User: The target is a bacterial glutathione peroxidase: MRYISFMLLTVLFSSSASSIYDFTVRTIDGKEKSLSDYKGKVVLIVNVASQCGYTPQYADLEKLYQKYRKDGFAILAFPSNDYGGQEPGSNADIKKFCTTTYGVTFDLFEKIPTKGEKKHPLYAYLTSHTNPPGEVSWNFEKFLISREGKVVARFKSHVAPLSAEITQAVERELAKR

The starting design is a 63-residue minibinder: SDEELEARIQRVIAQINDLVVQIRPLGDDGSPKDLRLVAQHDAAVDELDALEAERKRREEAKQ

The two are predicted to dock like this:
Amino acid sequence: MRYISFMLLTVLFSSSASSIYDFTVRTIDGKEKSLSDYKGKVVLIVNVASQCGYTPQYADLEKLYQKYRKDGFAILAFPSNDYGGQEPGSNADIKKFCTTTYGVTFDLFEKIPTKGEKKHPLYAYLTSHTNPPGEVSWNFEKFLISREGKVVARFKSHVAPLSAEITQAVERELAKR
Amino acid sequence: SDEELEARIQRVIAQINDLVVQIRPLGDDGSPKDLRLVAQHDAAVDELDALEAERKRREEAKQ
């Protein structure tokens, strides 16, 4: 039996999903990837853009990733064109930009809608599982995910990746076994 | 008019971009120190969302 039927049911229940592990996404190269592959890792999920004043955060996201990757930390970046139209390029253009300009080695995904009626089911889950809930407001908003796949913190665009706020939250989650 | 709406959208996007530039260099440990700029940024984002919703409504009315 194919997982396609289960994915259709998962989409119908996205607002009732119990963790990020219920979702399958596509990498920036177009390969399917279940987010259950991240079980046991602390994950930072970020919506990104190449033409934003916050785009230099890619450099610090890479530093953050390198600092904690050996402790079970991952960063998942989802390009989106929904905030000021600042990611108009193809997935191939985006990948080239991230790797050549910022040396990104963390996980890049396919460009997806992250707000409104067409938002990807993952972002419907993320934005409904914070207190307060609410749509992503701009590029480089961040969701911290526990080792069990649950949303445990959310950070606005201006909160820098290497800030005490983010690094302390990441370390707290990493200390949990 | 639709041209006036689009011009207003672009102006608000430019305002957001300018605020982002002002916010970014203020954090010495990556934390902003001027919460007034963050509030102005958030207000401009709210205005943009409303304008984009109006643009979508006008586009749907043409179908």

Where do they meet?

Expert: Every structure and outcome here is computed, not measured. The site is mostly loops. The binder's first helix lies against the target's Gly53, Tyr54, Pro56, Gly84 and Gln86, its second reaches Lys115, Glu117, Lys156 and His158, and both meet Trp138. Each step is compared with the template, meaning the best design so far.

User: Estimate whether D42A improves, impairs or maintains binding.

Expert: It likely impairs binding. The binder's Asp42, in the second helix, forms a salt bridge with the target's Lys156. Alanine has no charge to offer, and the variant cannot be placed reliably on the target, suggesting that this pairing helps anchor the helix.

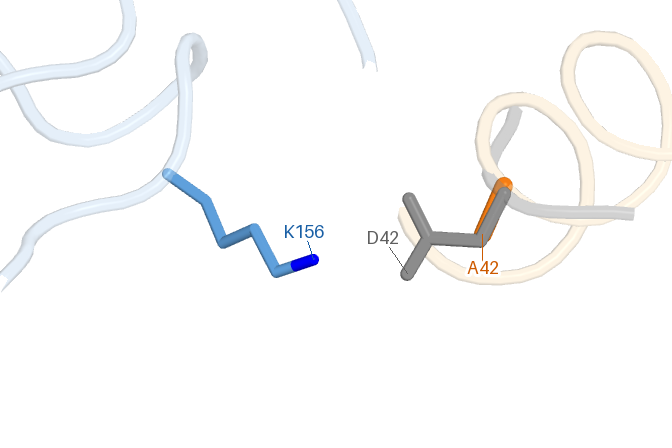
D42A beside the target's Lys156, with the old side chain gray, the new one orange and target residues blue. The close-ups each come from a single predicted structure, whose polar contacts are dashed; a bond that most other predictions lack is treated as absent in the text.

User: How does I13V with E52H compare with the template?

Expert: It is predicted to fall far short. The binder's Ile13, in the first helix, rests on the target's Gly84, while Glu52, in the second, pairs with the target's Lys115. Valine shortens one contact and histidine removes the other's negative charge. The binding position becomes uncertain, and either replacement could be responsible.

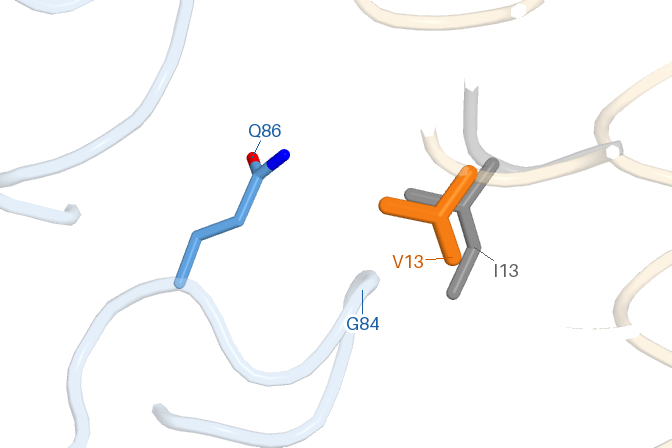
I13V near the target's Gly84 and Gln86.

User: I only have budget for improvements. Does I13D with S31L qualify?

Expert: It doesn't; predicted binding goes down. The binder's loop residue Ser31 has no lasting target contact, while aspartate puts a charge where Ile13 lies against the target's Gly84. That may be costly, but no dependable arrangement emerges, and the two effects cannot be separated.

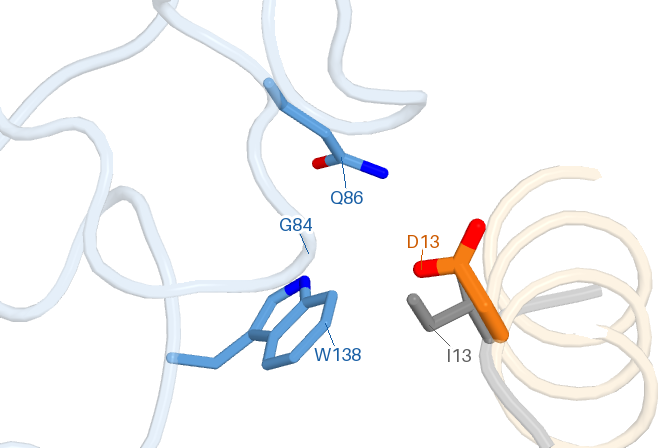
I13D with the target's Gly84, Gln86 and Trp138.

User: Is the variant with I16W and P32Y a weaker or stronger partner?

Expert: Much weaker, the predictions suggest. The binder's Ile16, in the first helix, packs against the target's Trp138, and Pro32, in the second, against His158. Large rings might crowd either spot, though the modelled complex is too uncertain to show this.

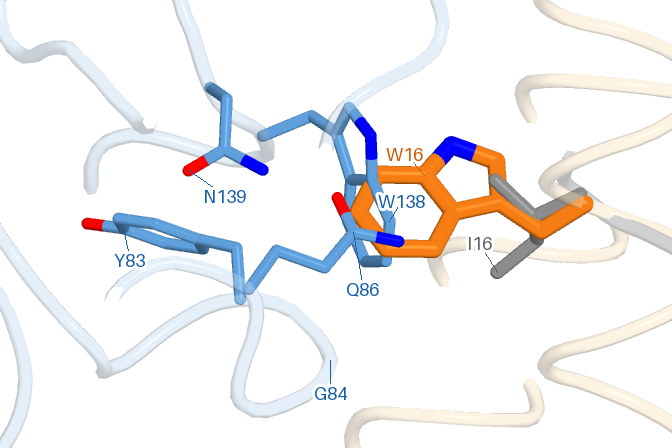
I16W, laid onto the earlier design's pose, near the target's Tyr83, Gly84 and Trp138.

User: Should I expect I23W with H41N to boost binding?

Expert: No, a decline is predicted. The binder's Ile23, in the first helix, only grazes the target's Tyr54 and His158, while His41, in the second, lies against Trp138. Added bulk at 23 or the missing ring at 41 could be the cause, but the variant's placement is too doubtful to tell.

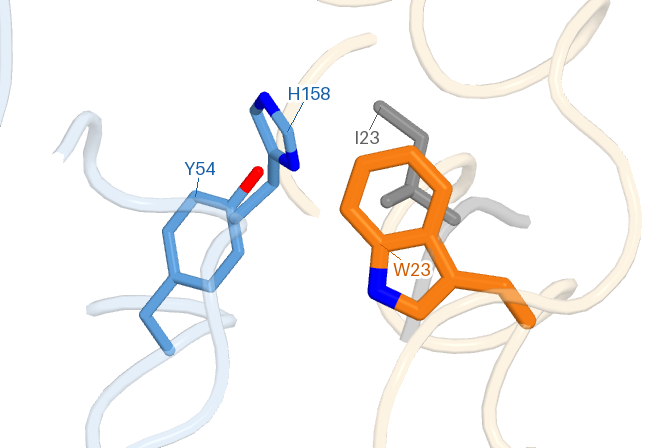
I23W beside the target's Tyr54 and His158.

User: Estimate what I13A does to binding.

Expert: It likely impairs binding, and the variant finds no convincing position. This replacement isolates the binder's Ile13. Because the target's Gly84 has no side chain, the binder probably has to supply the bulk for close packing, and alanine offers little.

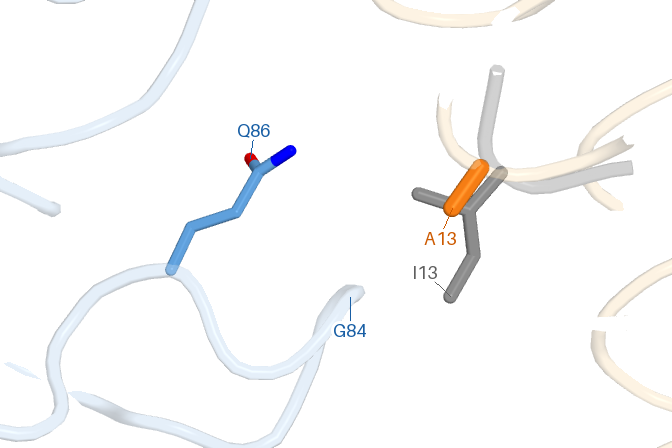
I13A near the target's Gly84 and Gln86.

User: How does I23D with P32T compare in affinity?

Expert: It is predicted to match the template closely. The binder's Asp23 and Thr32 only brush the target's His158, and the light touch on Tyr54 goes. The binder also loses Arg24's hydrogen bond to the target's Gly53 backbone and Lys56's salt bridge to Glu117. None of these contacts seems essential here.

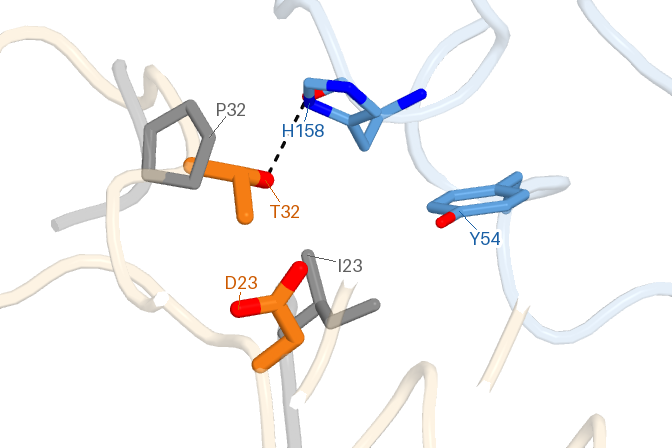
I23D and P32T with the target's Tyr54 and His158.

User: Does V20H earn a place in my budget?

Expert: It doesn't; computed binding goes down. The binder's Val20, in the first helix, sits against the target's Gly53 and Tyr54. Histidine keeps both contacts, reaches Trp138 and hydrogen-bonds to the Gly53 backbone, while the binder's Lys56 loses its salt bridge. The contacts don't readily explain the decline, though the ring may be too large for this spot.

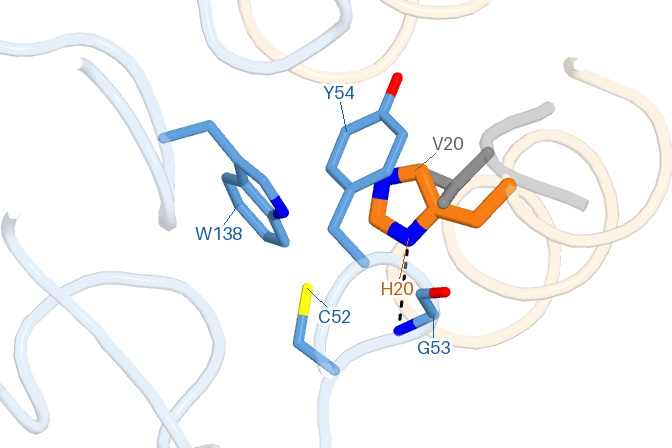
V20H among the target's Cys52, Gly53, Tyr54 and Trp138.

User: Does P32N with K56W make a weaker or stronger partner?

Expert: Apparently neither, going by the predictions. The binder's Asn32 gives up proline's contact with the target's His158. Farther along the second helix, tryptophan merely skims the target's Glu117, where lysine forms a salt bridge. Both original contacts again look dispensable.

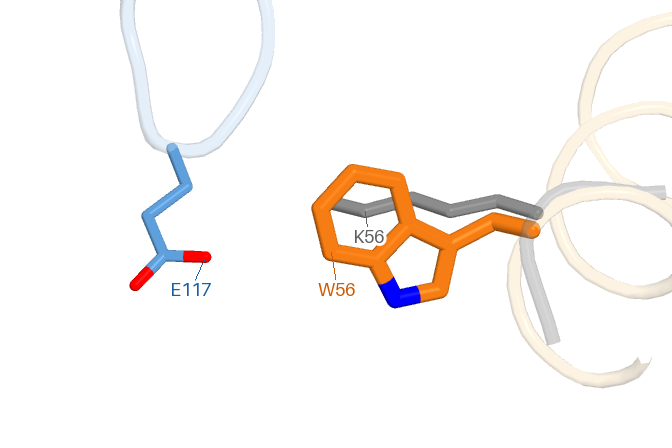
K56W beside the target's Glu117.

User: Should I expect a boost from D29I with E52W?

Expert: No, expect a decline. The binder's loop residue 29 trades faint contact with the target's Ser163 and Ala164 for faint contact with His158. Trp52 packs against the target's Tyr83, Gly84 and Lys115 but cannot form glutamate's salt bridge. The binder's Ile23 and Arg24 also gain packing. Perhaps the charge pair is worth more than all this, although the loop replacement could contribute.

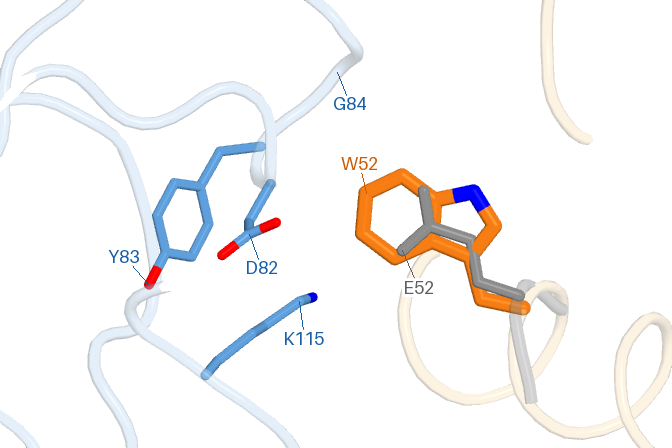
E52W with the target's Asp82, Tyr83, Gly84 and Lys115.

User: Estimate the effect of G30E with E52V.

Expert: Together they likely impair binding severely, leaving no trustworthy placement. The binder's Gly30 lies lightly against the target's Ala160 and Ser163, and glutamate may restrict its loop. Valine removes the charge facing the target's Lys115. Every variant lacking Glu52 fares worse, but each carries a second replacement.

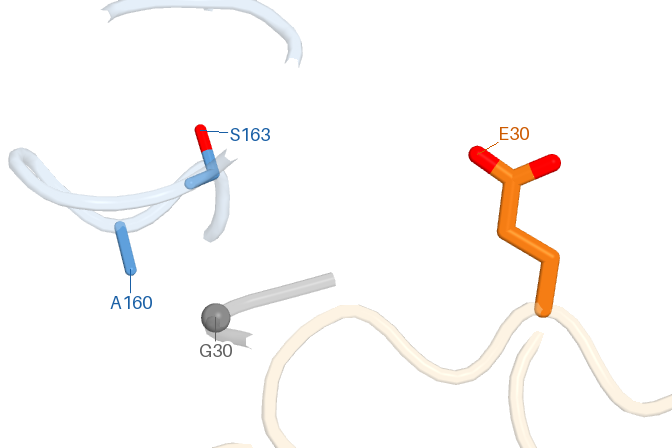
G30E, laid onto the earlier design's pose, near the target's Ala160 and Ser163.

User: How does V20S compare with the template?

Expert: It is predicted to outperform it by a wide margin, and becomes the template. Serine keeps valine's packing on the target's Gly53 and Tyr54, and hydrogen bonds appear elsewhere: from the binder's Asn17 to the Gly53 backbone, from its His41 to Tyr54, and between the backbones of its Asp29 and the target's Ala164. A small polar side chain may let the helices settle closer, which would also fit histidine's poorer result.

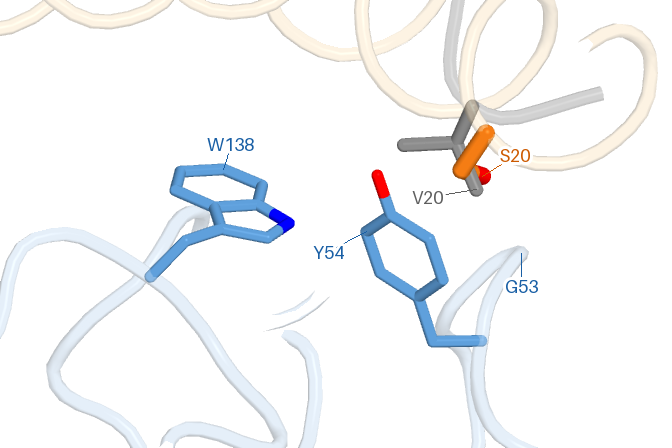
V20S with the target's Gly53, Tyr54 and Trp138.

User: With improvements as the bar, does N17T qualify?

Expert: It doesn't; predicted binding is flat, so Asn17 stays. This first-helix residue hydrogen-bonds to the target's Gln86 and Gly53 backbone. Threonine keeps only the Gln86 bond, and the binder's Asp29 loses its bond to Ala164. Those new bonds alone therefore seem unlikely to explain serine's benefit.

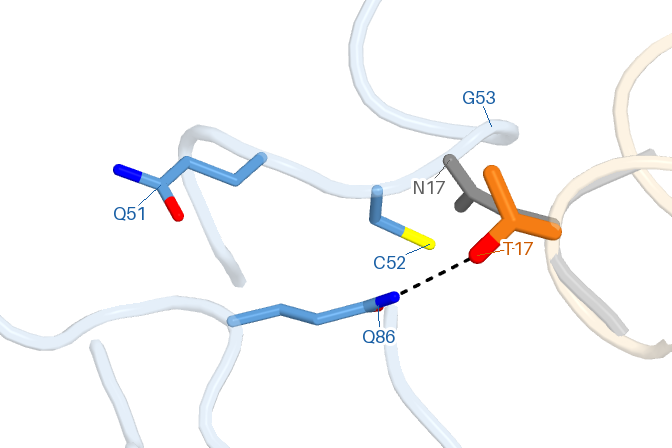
N17T among the target's Gln51, Cys52, Gly53 and Gln86.

User: Is the L48I variant a weaker or stronger partner?

Expert: Weaker, by prediction. The binder's Leu48, in the second helix, packs against the target's Trp138, which isoleucine hardly reaches. The two are the same size, but isoleucine branches nearer the backbone, so shape probably matters here.

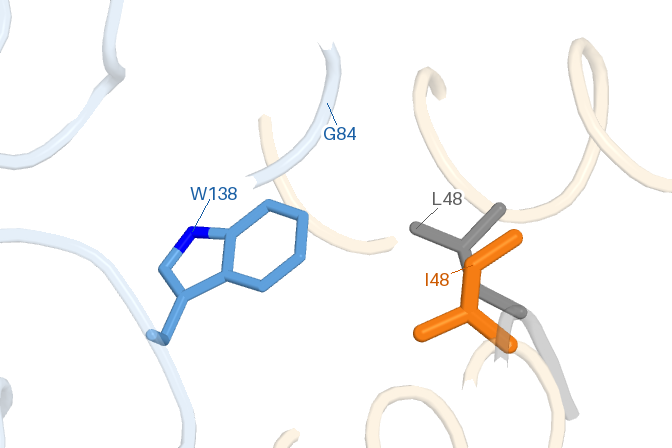
L48I near the target's Gly84 and Trp138.

User: Should I expect R24Y with D29Q to boost binding?

Expert: Yes, a boost is predicted, and both join the template. The binder's Arg24, in the first helix, by now only grazes the target's Pro56. Tyrosine packs against Tyr54, Pro56, Gln57 and Ala160, and hydrogen-bonds to Asp60. Meanwhile, the binder's Gln29 loses the backbone bond to Ala164, and its Val45 leaves Ser137. A ring with a polar tip plausibly suits this mixed surface, but neither replacement is tested alone.

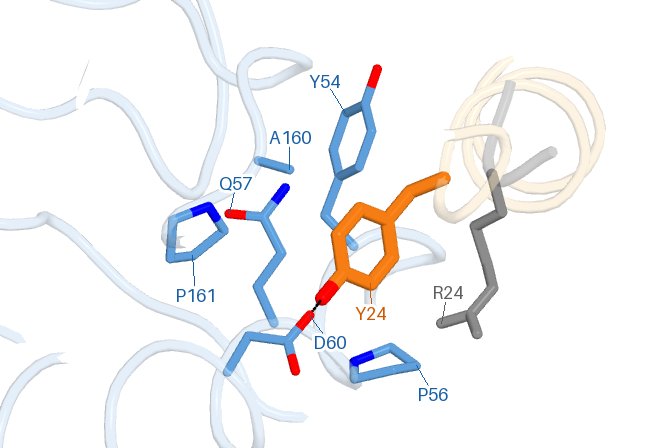
R24Y with the target's Tyr54, Pro56, Gln57, Asp60 and Ala160.

User: Estimate whether I13F improves, impairs or maintains binding.

Expert: It likely impairs binding severely. Phenylalanine keeps isoleucine's contact with the target's Gly84 and adds Trp138, while the binder's Val45 regains Ser137. Those contacts don't account for the drop. Since alanine also does worse, the spot may need isoleucine's particular size and shape.

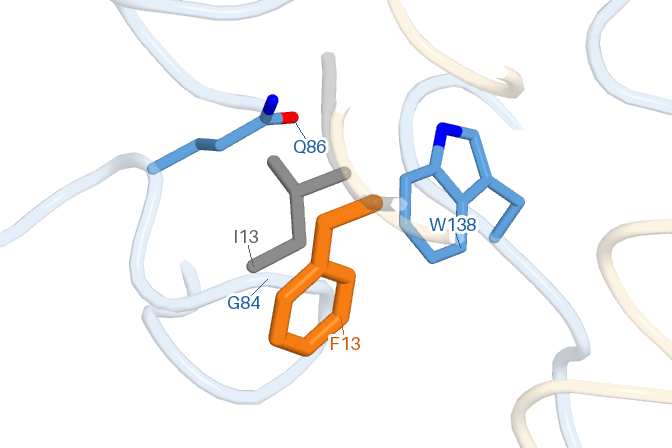
I13F beside the target's Gly84, Gln86 and Trp138.

User: How does G27M with D34E compare with the template?

Expert: It is predicted to outperform it, and both replacements are kept. The binder's Gly27, in the loop, has no consistent target contact, whereas methionine nestles against the target's Tyr54, Gln57, His158, Val159 and Ala160. Position 34, in the second helix, stays clear either way.

The binder also shifts. Its Ser20 hydrogen-bonds to the Gly53 backbone, Ile23 packs on Tyr54 and Asp28 meets Ser163, while Tyr24 leaves Tyr54 and Ala160, and His41 loses its hydrogen bond to Tyr54. Methionine's flexible, nonpolar chain is the likelier source of the gain, though it isn't isolated.

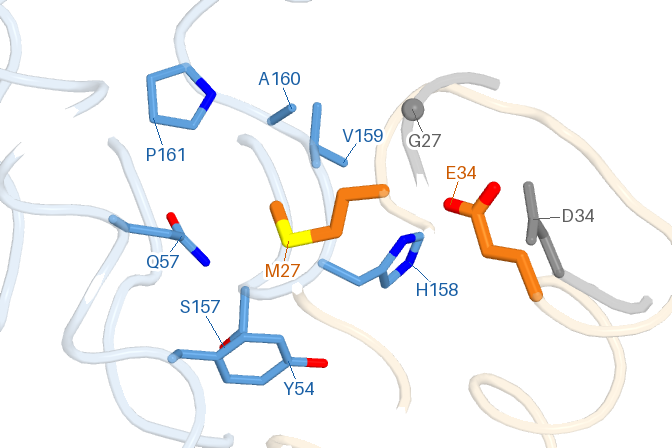
G27M and D34E, shown with the target's Tyr54, Gln57, His158, Val159 and Ala160.

User: Which design is best overall?

Expert: The one carrying V20S, R24Y, G27M, D29Q and D34E. Its predicted binding is far better than the starting design's, with a confidently modelled interface. Its sequence is: SDEELEARIQRVIAQINDLSVQIYPLMDQGSPKELRLVAQHDAAVDELDALEAERKRREEAKQ

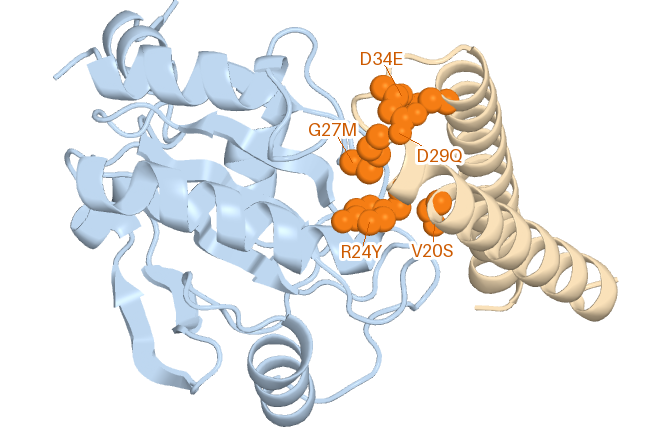
The final complex, with the target pale blue, the binder pale orange and side chains that differ from the start as orange spheres.

User: What does this target want from a binder?

Expert: The predictions favor closely fitted packing around the target's Gly84 and Trp138, supplied by the binder's Ile13, Ile16, His41, Val45 and Leu48, with the clearest evidence for Ile13 and Leu48. Facing the target's Gly53 and Tyr54, they favor a small polar serine at binder position 20, while asparagine or threonine at 17 can hydrogen-bond to Gln86. Tyrosine at 24 and methionine at 27 extend the interface over the target's Pro56, Gln57, Asp60 and the His158 loop, though each is supported only as part of a pair.

They also favor acidic side chains opposite the target's lysines: Asp42 for Lys156 and, less certainly, Glu52 for Lys115. Asp49 pairs with Lys115 too but is untested. The binder's Pro32 and Lys56 appear replaceable.

The changes to avoid are removing those acids, shrinking or enlarging Ile13, putting isoleucine at 48 and placing a bulky ring at 20. Extra contacts alone do not ensure better predicted binding.